# A minibinder against ribose-5-phosphate isomerase

The binder covers a surface of ribose-5-phosphate isomerase made largely of β-strands and neighboring loops. The strands present hydrophobic side chains, and one offers its backbone for pairing. Every structure and binding effect described here is computed rather than measured.

Target sequence: MSSYKLQNLKIPLLDLNEVDILDIYIDGADEINTKKYMIKGKGAALTREKIIASAAKKFICIVDSSKIVSVLGGVPLPIEVIPMARTIVSKRIVDLGGMPKYRKGVVTENGNILLDVHNLTIFNALALEREINNIPGVVTVGLFAHRSADLAIISGNQGIQVIE

Starting binder, 69 residues: MTEEEQRKSVKQALEALKEALKPYKGKDFYIAITVRGISRLYKLSYEEILEKVRKFLEELKRIGIKFND

The predicted pose of the binder on its target:
Amino acid sequence: MSSYKLQNLKIPLLDLNEVDILDIYIDGADEINTKKYMIKGKGAALTREKIIASAAKKFICIVDSSKIVSVLGGVPLPIEVIPMARTIVSKRIVDLGGMPKYRKGVVTENGNILLDVHNLTIFNALALEREINNIPGVVTVGLFAHRSADLAIISGNQGIQVIE
Amino acid sequence: MTEEEQRKSVKQALEALKEALKPYKGKDFYIAITVRGISRLYKLSYEEILEKVRKFLEELKRIGIKFND
């Protein structure tokens, strides 16, 4: 349904360098909390998604109600990693209390691997995002707290909820 | 949520969007939309963005289609 209009676009996506100002970014999330912090990256596009989100003035997140959580970490946290850094990043994630799992068979559009981090309970998303992003070899952590959604529209069986 | 509460929620979402877009009135916007992991860039006028989002929210309400990452 939503895809039939997208095929008639004037400007192909992914040439962000040709855009002076990106006004709006609309996307979903794997999890979102009431502060509009998110986990993204199940679809292996997290690096490009975070770049787009960072460039956009407004990020509107649209999800179904199953994605709303009080504490992030019910789904694994994806991390995009330069291939040579797989082991060193994994060891650092273990030190942080996570259980990293290499996502077999997946190479991102940027040529990188993914680690899915299990067994996290993310009480301080801002701190965790910064800590993981600072590990050499990490391209992108799938935690969207420093750049969160500006508006969340949640679709459930009983209607639409808006978080501003 | 009742049908009346749903109607108010869609109206509330549109008003929040109008406020967010108010500084850009009178020129074209660049907007990125990601559906099922595919991101596409649009260049749309203020009215085209509002209409596109309005139709999207109305369609979501009508058929209950879930967006996924």
């Amino acid at each position: 349904m939503s895809s039939y209009k997208l095929q008639n676009l004037k400007i192909p996506l992914l040439d962000l360098n040709e855009v002076d100002i990106l006004d709006i970014y609309i996307d979903g999330a794997d999890e979102i909390n009431t502060k509009k912090y998110m986990i993204k990256g199940k679809g292996a596009a997290l690096t490009r998604e975070k770049i787009i989100a960072s460039a956009a003035k407004k990020f509107i997140c649209i999800v179904d109600s199953s994605k709303i959580v009080s504490v992030l970490g019910g789904v694994p946290l994806p991390i995009e990693v330069i291939p040579m850094a797989r082991t060193i990043v994994s060891k650092r994630i273990v030190d942080l209390g996570g259980m990293p799992k290499y996502r077999k068979g997946v190479v991102t559009e940027n040529g990188n691997i993914l680690l899915d981090v299990h067994n996290l309970t993310i009480f301080n998303a801002l701190a965790l995002e910064r800590e993981i992003n600072n590990i050499p070899g990490v391209v992108t952590v799938g935690l969207f707290a420093h750049r969160s959604a500006d508006l969340a529209i949640i679709s459930g069986n009983q209607g639409i909820q808006v978080i501003e | 949520m009742t049908e009346e509460e749903q109607r108010k929620s869609v109206k509330q979402a549109l008003e929040a969007l109008k406020e967010a877009l108010k500084p850009y009135k009178g020129k074209d916007f660049y907007i990125a939309i990601t559906v099922r992991g595919i991101s596409r860039l649009y260049k749309l006028s203020y009215e085209e963005i509002l209409e596109k989002v309005r139709k999207f929210l109305e369609e979501l309400k009508r058929i209950g289609i879930k967006f996924n990452d």

The binder has three helices and a short strand. Initially, its residues 30 to 34 form backbone hydrogen bonds with target Asp23, Ile24 and Ile26, while its first helix lies against target Ile24, Leu151, Ile153 and Ile160. Each trial mutates the current lead, the best design so far, and is compared with it.

## The first helix and the paired strand

Trial 1 changes binder leucine 17 to aspartate and lysine 52 to arginine. Leu17 grazes target Ile60, and Lys52 grazes target Lys5. The variant is predicted to bind less tightly than the current lead and is set aside. It cannot be placed reliably on the target. A charge near hydrophobic strands may be costly, but the two mutations are not tested separately.

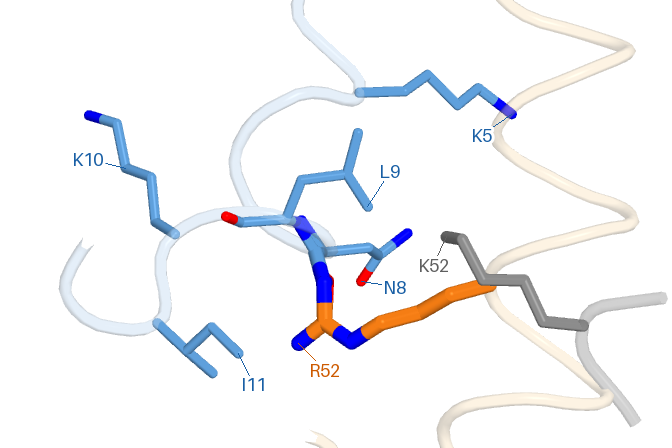
Lysine 52 to arginine near target Lys5 and Leu9, with the old side chain gray, the new one orange and target residues blue. The close-ups each come from a single predicted structure, whose polar contacts are dashed; the text counts only contacts that most of the models share.

Trial 2 changes tyrosine 24 to glutamate in the first helix, where the ring rests on target Lys57. The prediction is that this leaves binding about unchanged, so tyrosine stays. Glutamate could in principle pair with lysine, but the variant's placement is too uncertain to establish that.

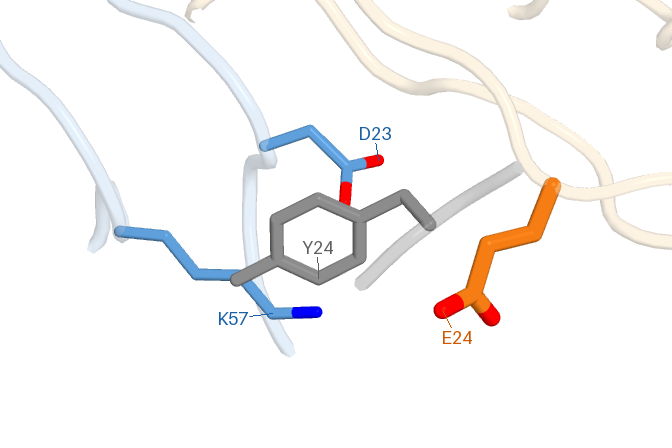
Tyrosine 24 to glutamate, with target Asp23 and Lys57.

Trial 3 changes tyrosine 30 to asparagine. This strand residue lies against target Val19 and Leu22 and pairs with the backbone of Asp23 and Ile24. The modelled complex is likely tighter, and the variant becomes the current lead. Asn30 keeps those contacts and adds a hydrogen bond to the backbone of target Ile21, which may explain the gain. Elsewhere, binder Ser9, Leu17 and Ala32 gain contacts with target Ser155, Ile26 and Tyr25, respectively.

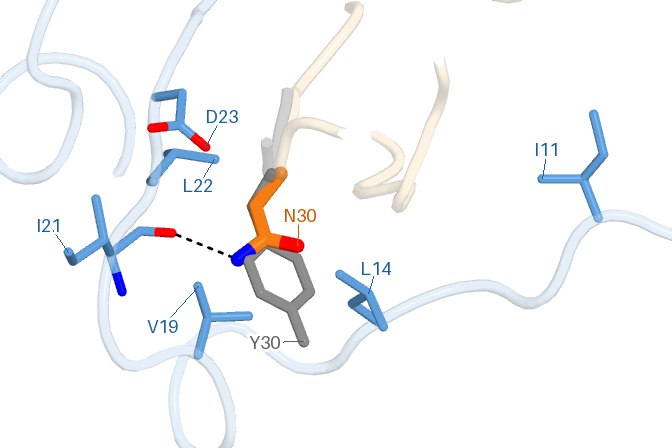
Tyrosine 30 to asparagine, with target Val19, Ile21 and Leu22.

## The loop and the second helix

Trial 4 changes threonine 34 to asparagine in the loop after the strand. Thr34 pairs with the backbone of target Ile26 and both touches and hydrogen-bonds to Asp27. Predicted recognition of the target is far better, and the mutation is carried forward. Asn34 retains these interactions and also bonds to Glu49 on a target helix, plausibly because its amide reaches farther than a hydroxyl. The binder adopts a different pose, so the benefit may extend beyond that bond.

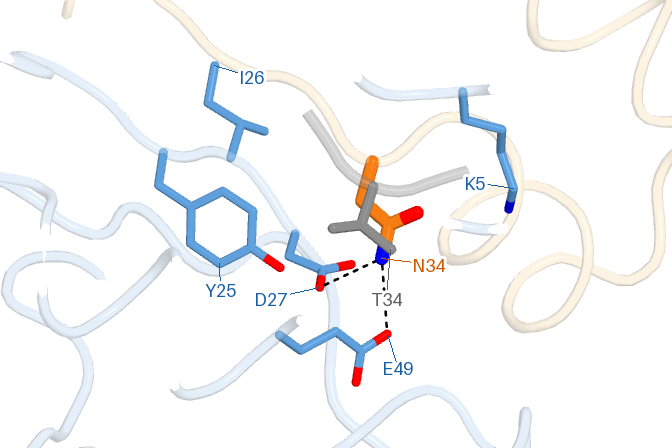
Threonine 34 to asparagine, with target Ile26, Asp27 and Glu49.

Trial 5 changes leucine 41 to valine in the second helix. Leu41 now contacts target Gly28, Val63 and Lys67. For computed binding, this is a large step backward, and leucine stays. The binder sits differently, with Val41 touching target Leu14 and pairing with its backbone. Valine is shorter and β-branched, so it may fit the original site poorly or unsettle the helix.

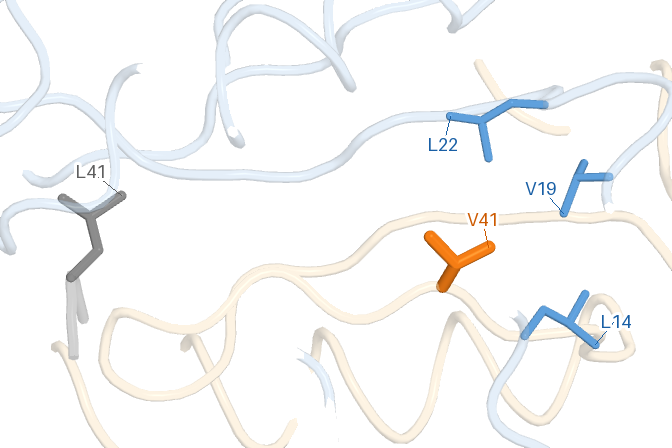
Leucine 41 to valine, with the old binder laid onto the new pose beside target Leu14, Val19 and Leu22.

Trial 6 changes arginine 36 to asparagine, at a second-helix position with no persistent target contact. Binding is expected to be greatly diminished, and the mutation is dropped. Asn36 also lacks a lasting partner, yet the pose changes. The contacts do not explain this result.

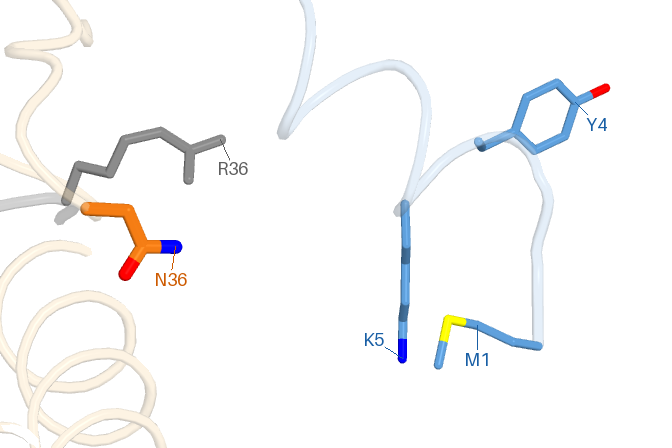
Arginine 36 to asparagine, with target Met1, Tyr4 and Lys5.

Trial 7 changes asparagine 34 to serine, replacing the residue bonded to target Ile26, Asp27 and Glu49. The variant is predicted to bind less tightly, so Asn34 remains. Serine keeps the bonds to Ile26 and Asp27 but, like threonine, seems too short to reach Glu49. The pose shifts, and binder Ala13 loses target Ile62, among other lost contacts.

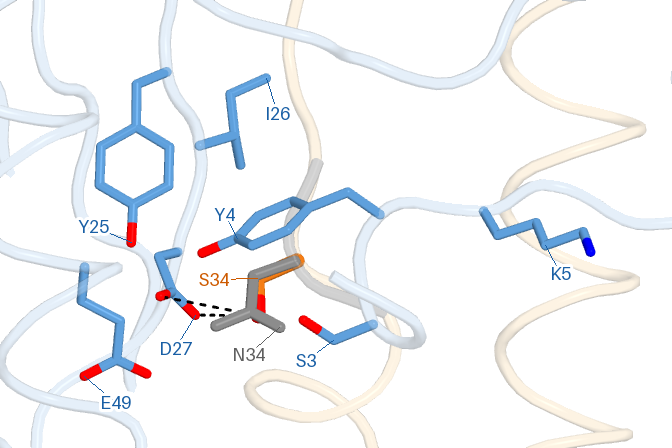
Asparagine 34 to serine, with target Ile26, Asp27 and Glu49.

## The isoleucine patch and its flanks

Trial 8 changes leucine 17 to tryptophan. In the current lead, this first-helix leucine nestles among target Ile26, Ile60 and Ile153. The prediction is that binding weakens sharply, and leucine is kept. No dependable pose emerges, but the bulky indole probably exceeds the space between the helix and the target's strands.

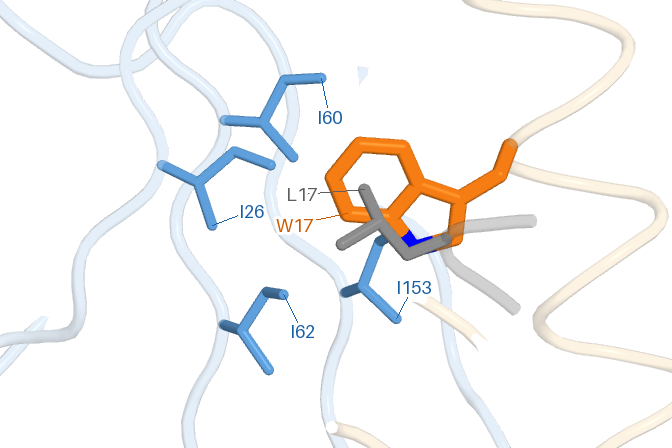
Leucine 17 to tryptophan, with target Ile26, Ile60, Ile62 and Ile153.

Trial 9 changes phenylalanine 29 to isoleucine just before the binder's strand, where the ring touches target Asp23 and Ile24. The modelled complex is likely tighter, and Ile29 joins the current lead. It touches only Asp23, while binder Leu57 gains target Leu6 and binder Ile31 loses target Ile26. These exchanges offer no clear explanation, though a β-branched residue may favor the extended backbone needed for pairing.

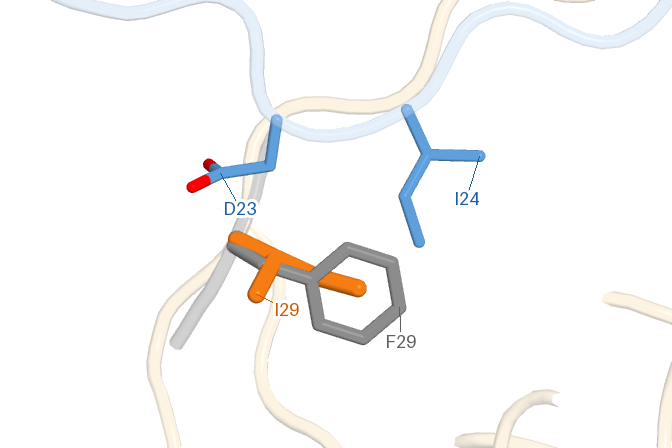
Phenylalanine 29 to isoleucine, with target Asp23 and Ile24.

Trial 10 changes leucine 41 to isoleucine, at a position now resting against target Gly28 and Lys67. Predicted recognition is far poorer, and the current lead stands. The pose shifts, with Ile41 touching target Leu14 and Leu16 and pairing with the Leu14 backbone. Since isoleucine matches leucine in size yet behaves like valine, β-branching is a likelier cause than lost volume.

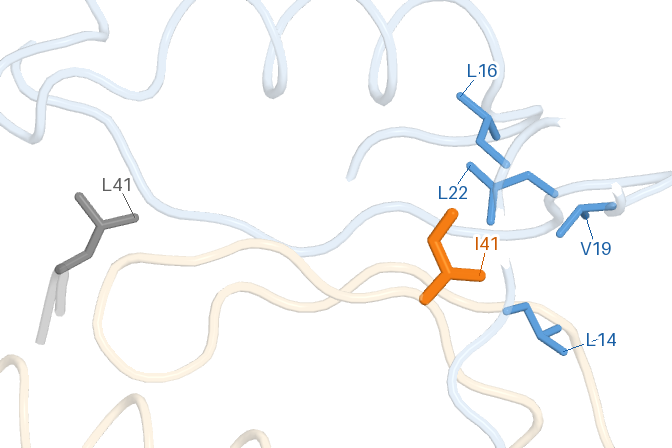
Leucine 41 to isoleucine, with the old binder laid onto the new pose beside target Leu14 and Leu16.

Trial 11 returns asparagine 30 to tyrosine. Besides its strand pairing, Asn30 touches target Tyr4 and Leu22 and bonds to the Ile21 backbone. In predicted binding, the reversal is a large step backward, so asparagine stays. In a shifted pose, Tyr30 keeps the pairing and lies against target Leu14, Val19 and Leu22, but the Ile21 bond disappears and several first-helix contacts go too. As in trial 3, a well-placed hydrogen bond appears more valuable here than hydrophobic surface.

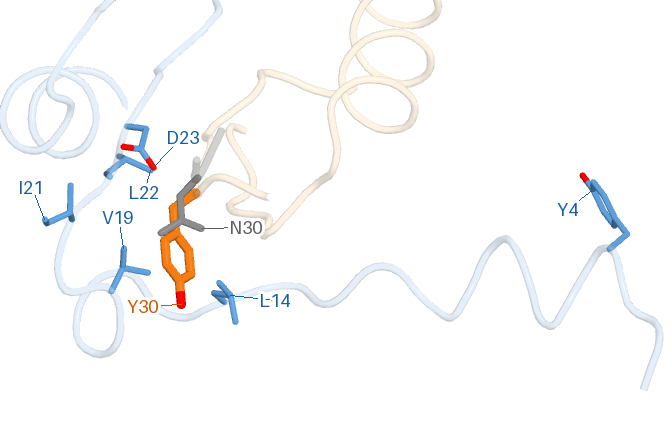
Asparagine 30 to tyrosine, with target Leu14, Val19, Ile21 and Leu22.

## The third and first helices

Trial 12 changes leucine 50 to phenylalanine in the third helix, where leucine touches target Leu9. Binding is expected to be essentially unaltered, and Leu50 is retained. The ring contacts target Lys5 and Leu6 instead, while binder Leu57 loses Leu6. This looks like an even exchange of contacts.

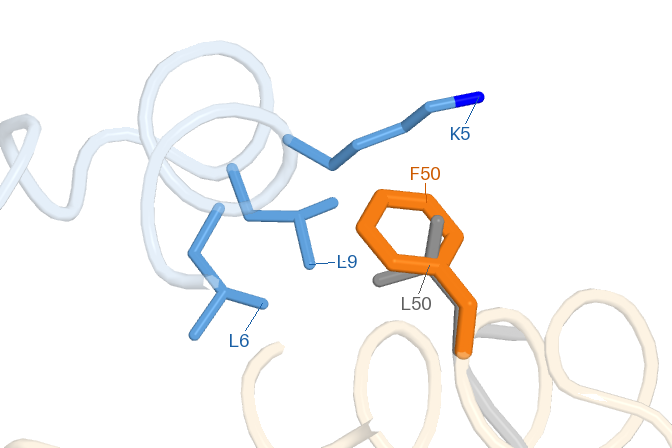
Leucine 50 to phenylalanine, with target Lys5, Leu6 and Leu9.

Trial 13 changes leucine 21 to arginine and arginine 54 to histidine. Leu21, in the first helix, sits on target Ile24, whereas Arg54, in the third, has no consistent target partner. The variant is predicted to bind far less tightly, and neither mutation is kept. Its position on the target is unresolved. Placing a charge against isoleucine is a plausible cause, although His54 may contribute.

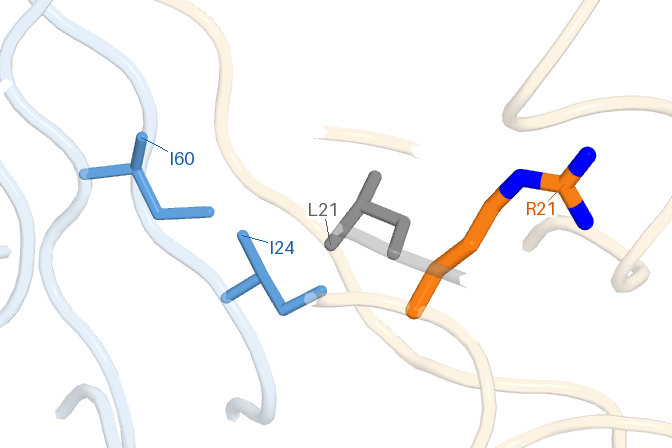
Leucine 21 to arginine, with target Ile24 and Ile60.

Trial 14 changes valine 53 to isoleucine, at a third-helix position that only brushes target Leu6. The prediction is that binding stays about the same, and valine remains. Ile53 finds no lasting target contact, and binder Leu57 again loses Leu6, suggesting that this contact contributes little.

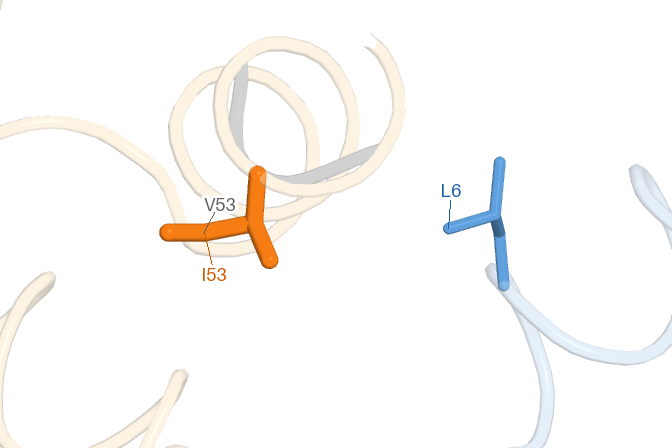
Valine 53 to isoleucine, with target Leu6.

## Around target Asp27 and Ile62

Trial 15 changes asparagine 34 to glutamine in the loop that bonds to target Ile26, Asp27 and Glu49. The modelled complex is likely about as tight as before, so Asn34 stays. Glutamine loses the hydrogen bond to Asp27 but lies against it and Tyr25, and it keeps the bonds to Ile26 and Glu49. Both amides reach Glu49 while threonine and serine do not, which points to that bond as the useful feature.

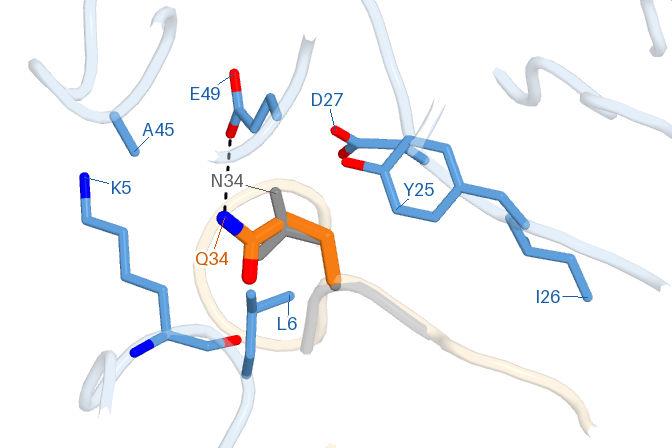
Asparagine 34 to glutamine, with target Tyr25, Asp27 and Glu49.

Trial 16 changes leucine 17 to phenylalanine, where leucine now contacts target Ile26, Ile60, Ile62 and Ile153. Computed recognition is far poorer, and the mutation is discarded. The ring retains only Ile26 and Ile60, and binder Ser9, Ala13 and Tyr42 lose contacts as well. Together with the tryptophan result, this suggests that a large, rigid ring cannot seat itself as leucine does.

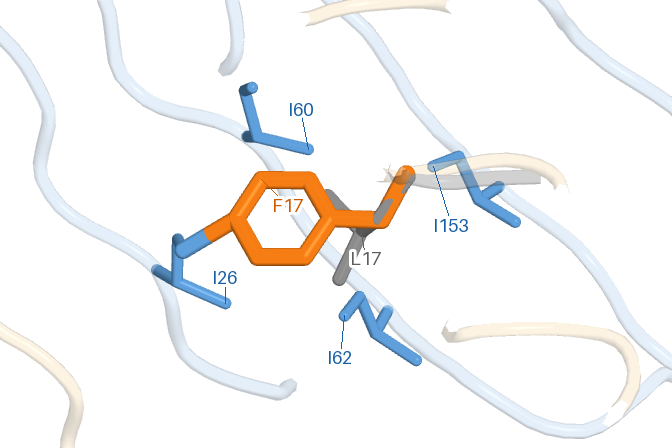
Leucine 17 to phenylalanine, with target Ile26, Ile60, Ile62 and Ile153.

Trial 17 changes tyrosine 42 to leucine in the second helix. Tyr42 leans on target Val63 and hydrogen-bonds to its backbone. For predicted binding, this is a major setback, so tyrosine stays. Leu42 merely skims target Asp64, and binder Ala13 and Ile38 lose target Ile62. Leucine lacks both the reach and the hydroxyl that probably anchor the helix here.

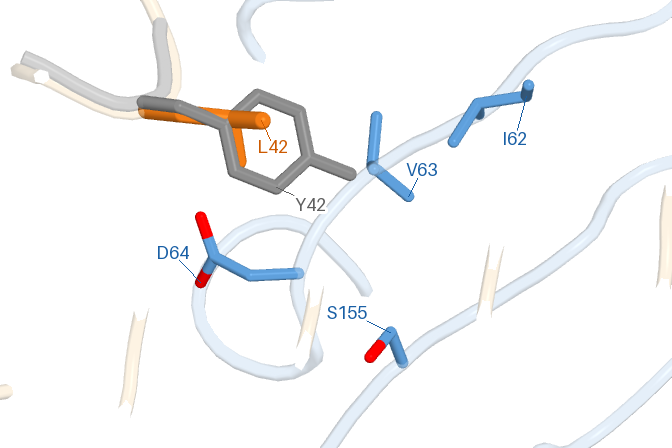
Tyrosine 42 to leucine, with target Ile62, Val63 and Asp64.

Trial 18 changes aspartate 28 to threonine, in the loop before the strand, and glycine 37 to asparagine, in the second helix. The old residues make only glancing contact with target Asp23 and Asp27, respectively. Binding is expected to improve, and both mutations are adopted. Thr28 remains marginal, while Asn37 hydrogen-bonds to target Asp27. Binder Ile31 regains target Ile26, and binder Leu41 gains target Asp30. The new bond, a steadier helix or less repulsion near Asp23 could each help, so neither mutation can be credited alone.

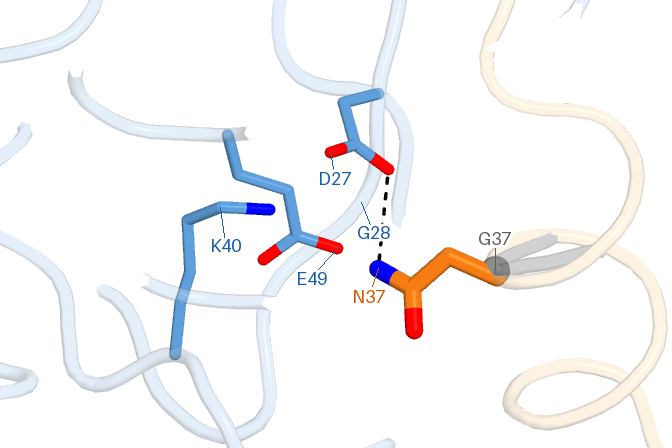
Glycine 37 to asparagine, with target Asp27, Gly28, Lys40 and Glu49.

## The interface as a whole

The best design comes from trial 18 and is predicted to bind far better than the start. It carries the new residues Thr28, Ile29, Asn30, Asn34 and Asn37.

Final binder: MTEEEQRKSVKQALEALKEALKPYKGKTINIAINVRNISRLYKLSYEEILEKVRKFLEELKRIGIKFND

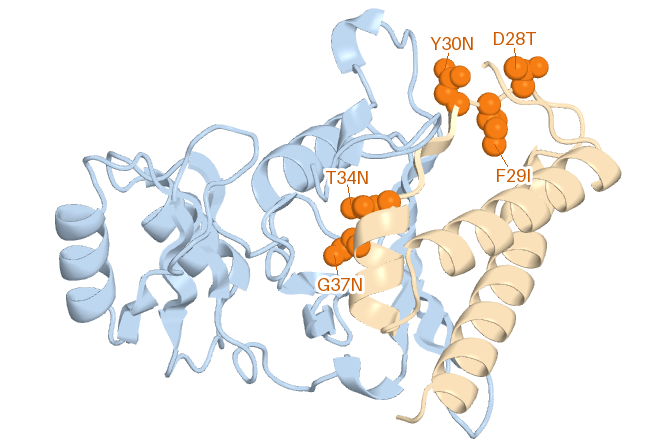
The whole final complex, with the target pale blue, the binder pale orange and side chains that differ from the start as orange spheres.

The predictions favor a binder strand paired with target Asp23, Ile24 and Ile26, with an amide at either end: asparagine at binder position 30 for the target's Ile21 backbone, and asparagine or glutamine at 34 for target Glu49. They also favor isoleucine over phenylalanine at binder position 29, and Thr28 and Asn37 as a pair.

In the binder's helices, they favor Leu17 against the target's isoleucine patch, Leu41 against the loop at target Gly28, Tyr42 bonded to the target's Val63 backbone, and probably a hydrophobic residue at 21. Binder Arg36 is worth keeping despite its unexplained role, while positions 50 and 53 tolerate the hydrophobic replacements tried. The predictions argue against aromatic rings at binder positions 17 and 30, short hydroxyl side chains at 34, β-branching at 41 and leucine at 42, and, less certainly, against charges at 17 and 21.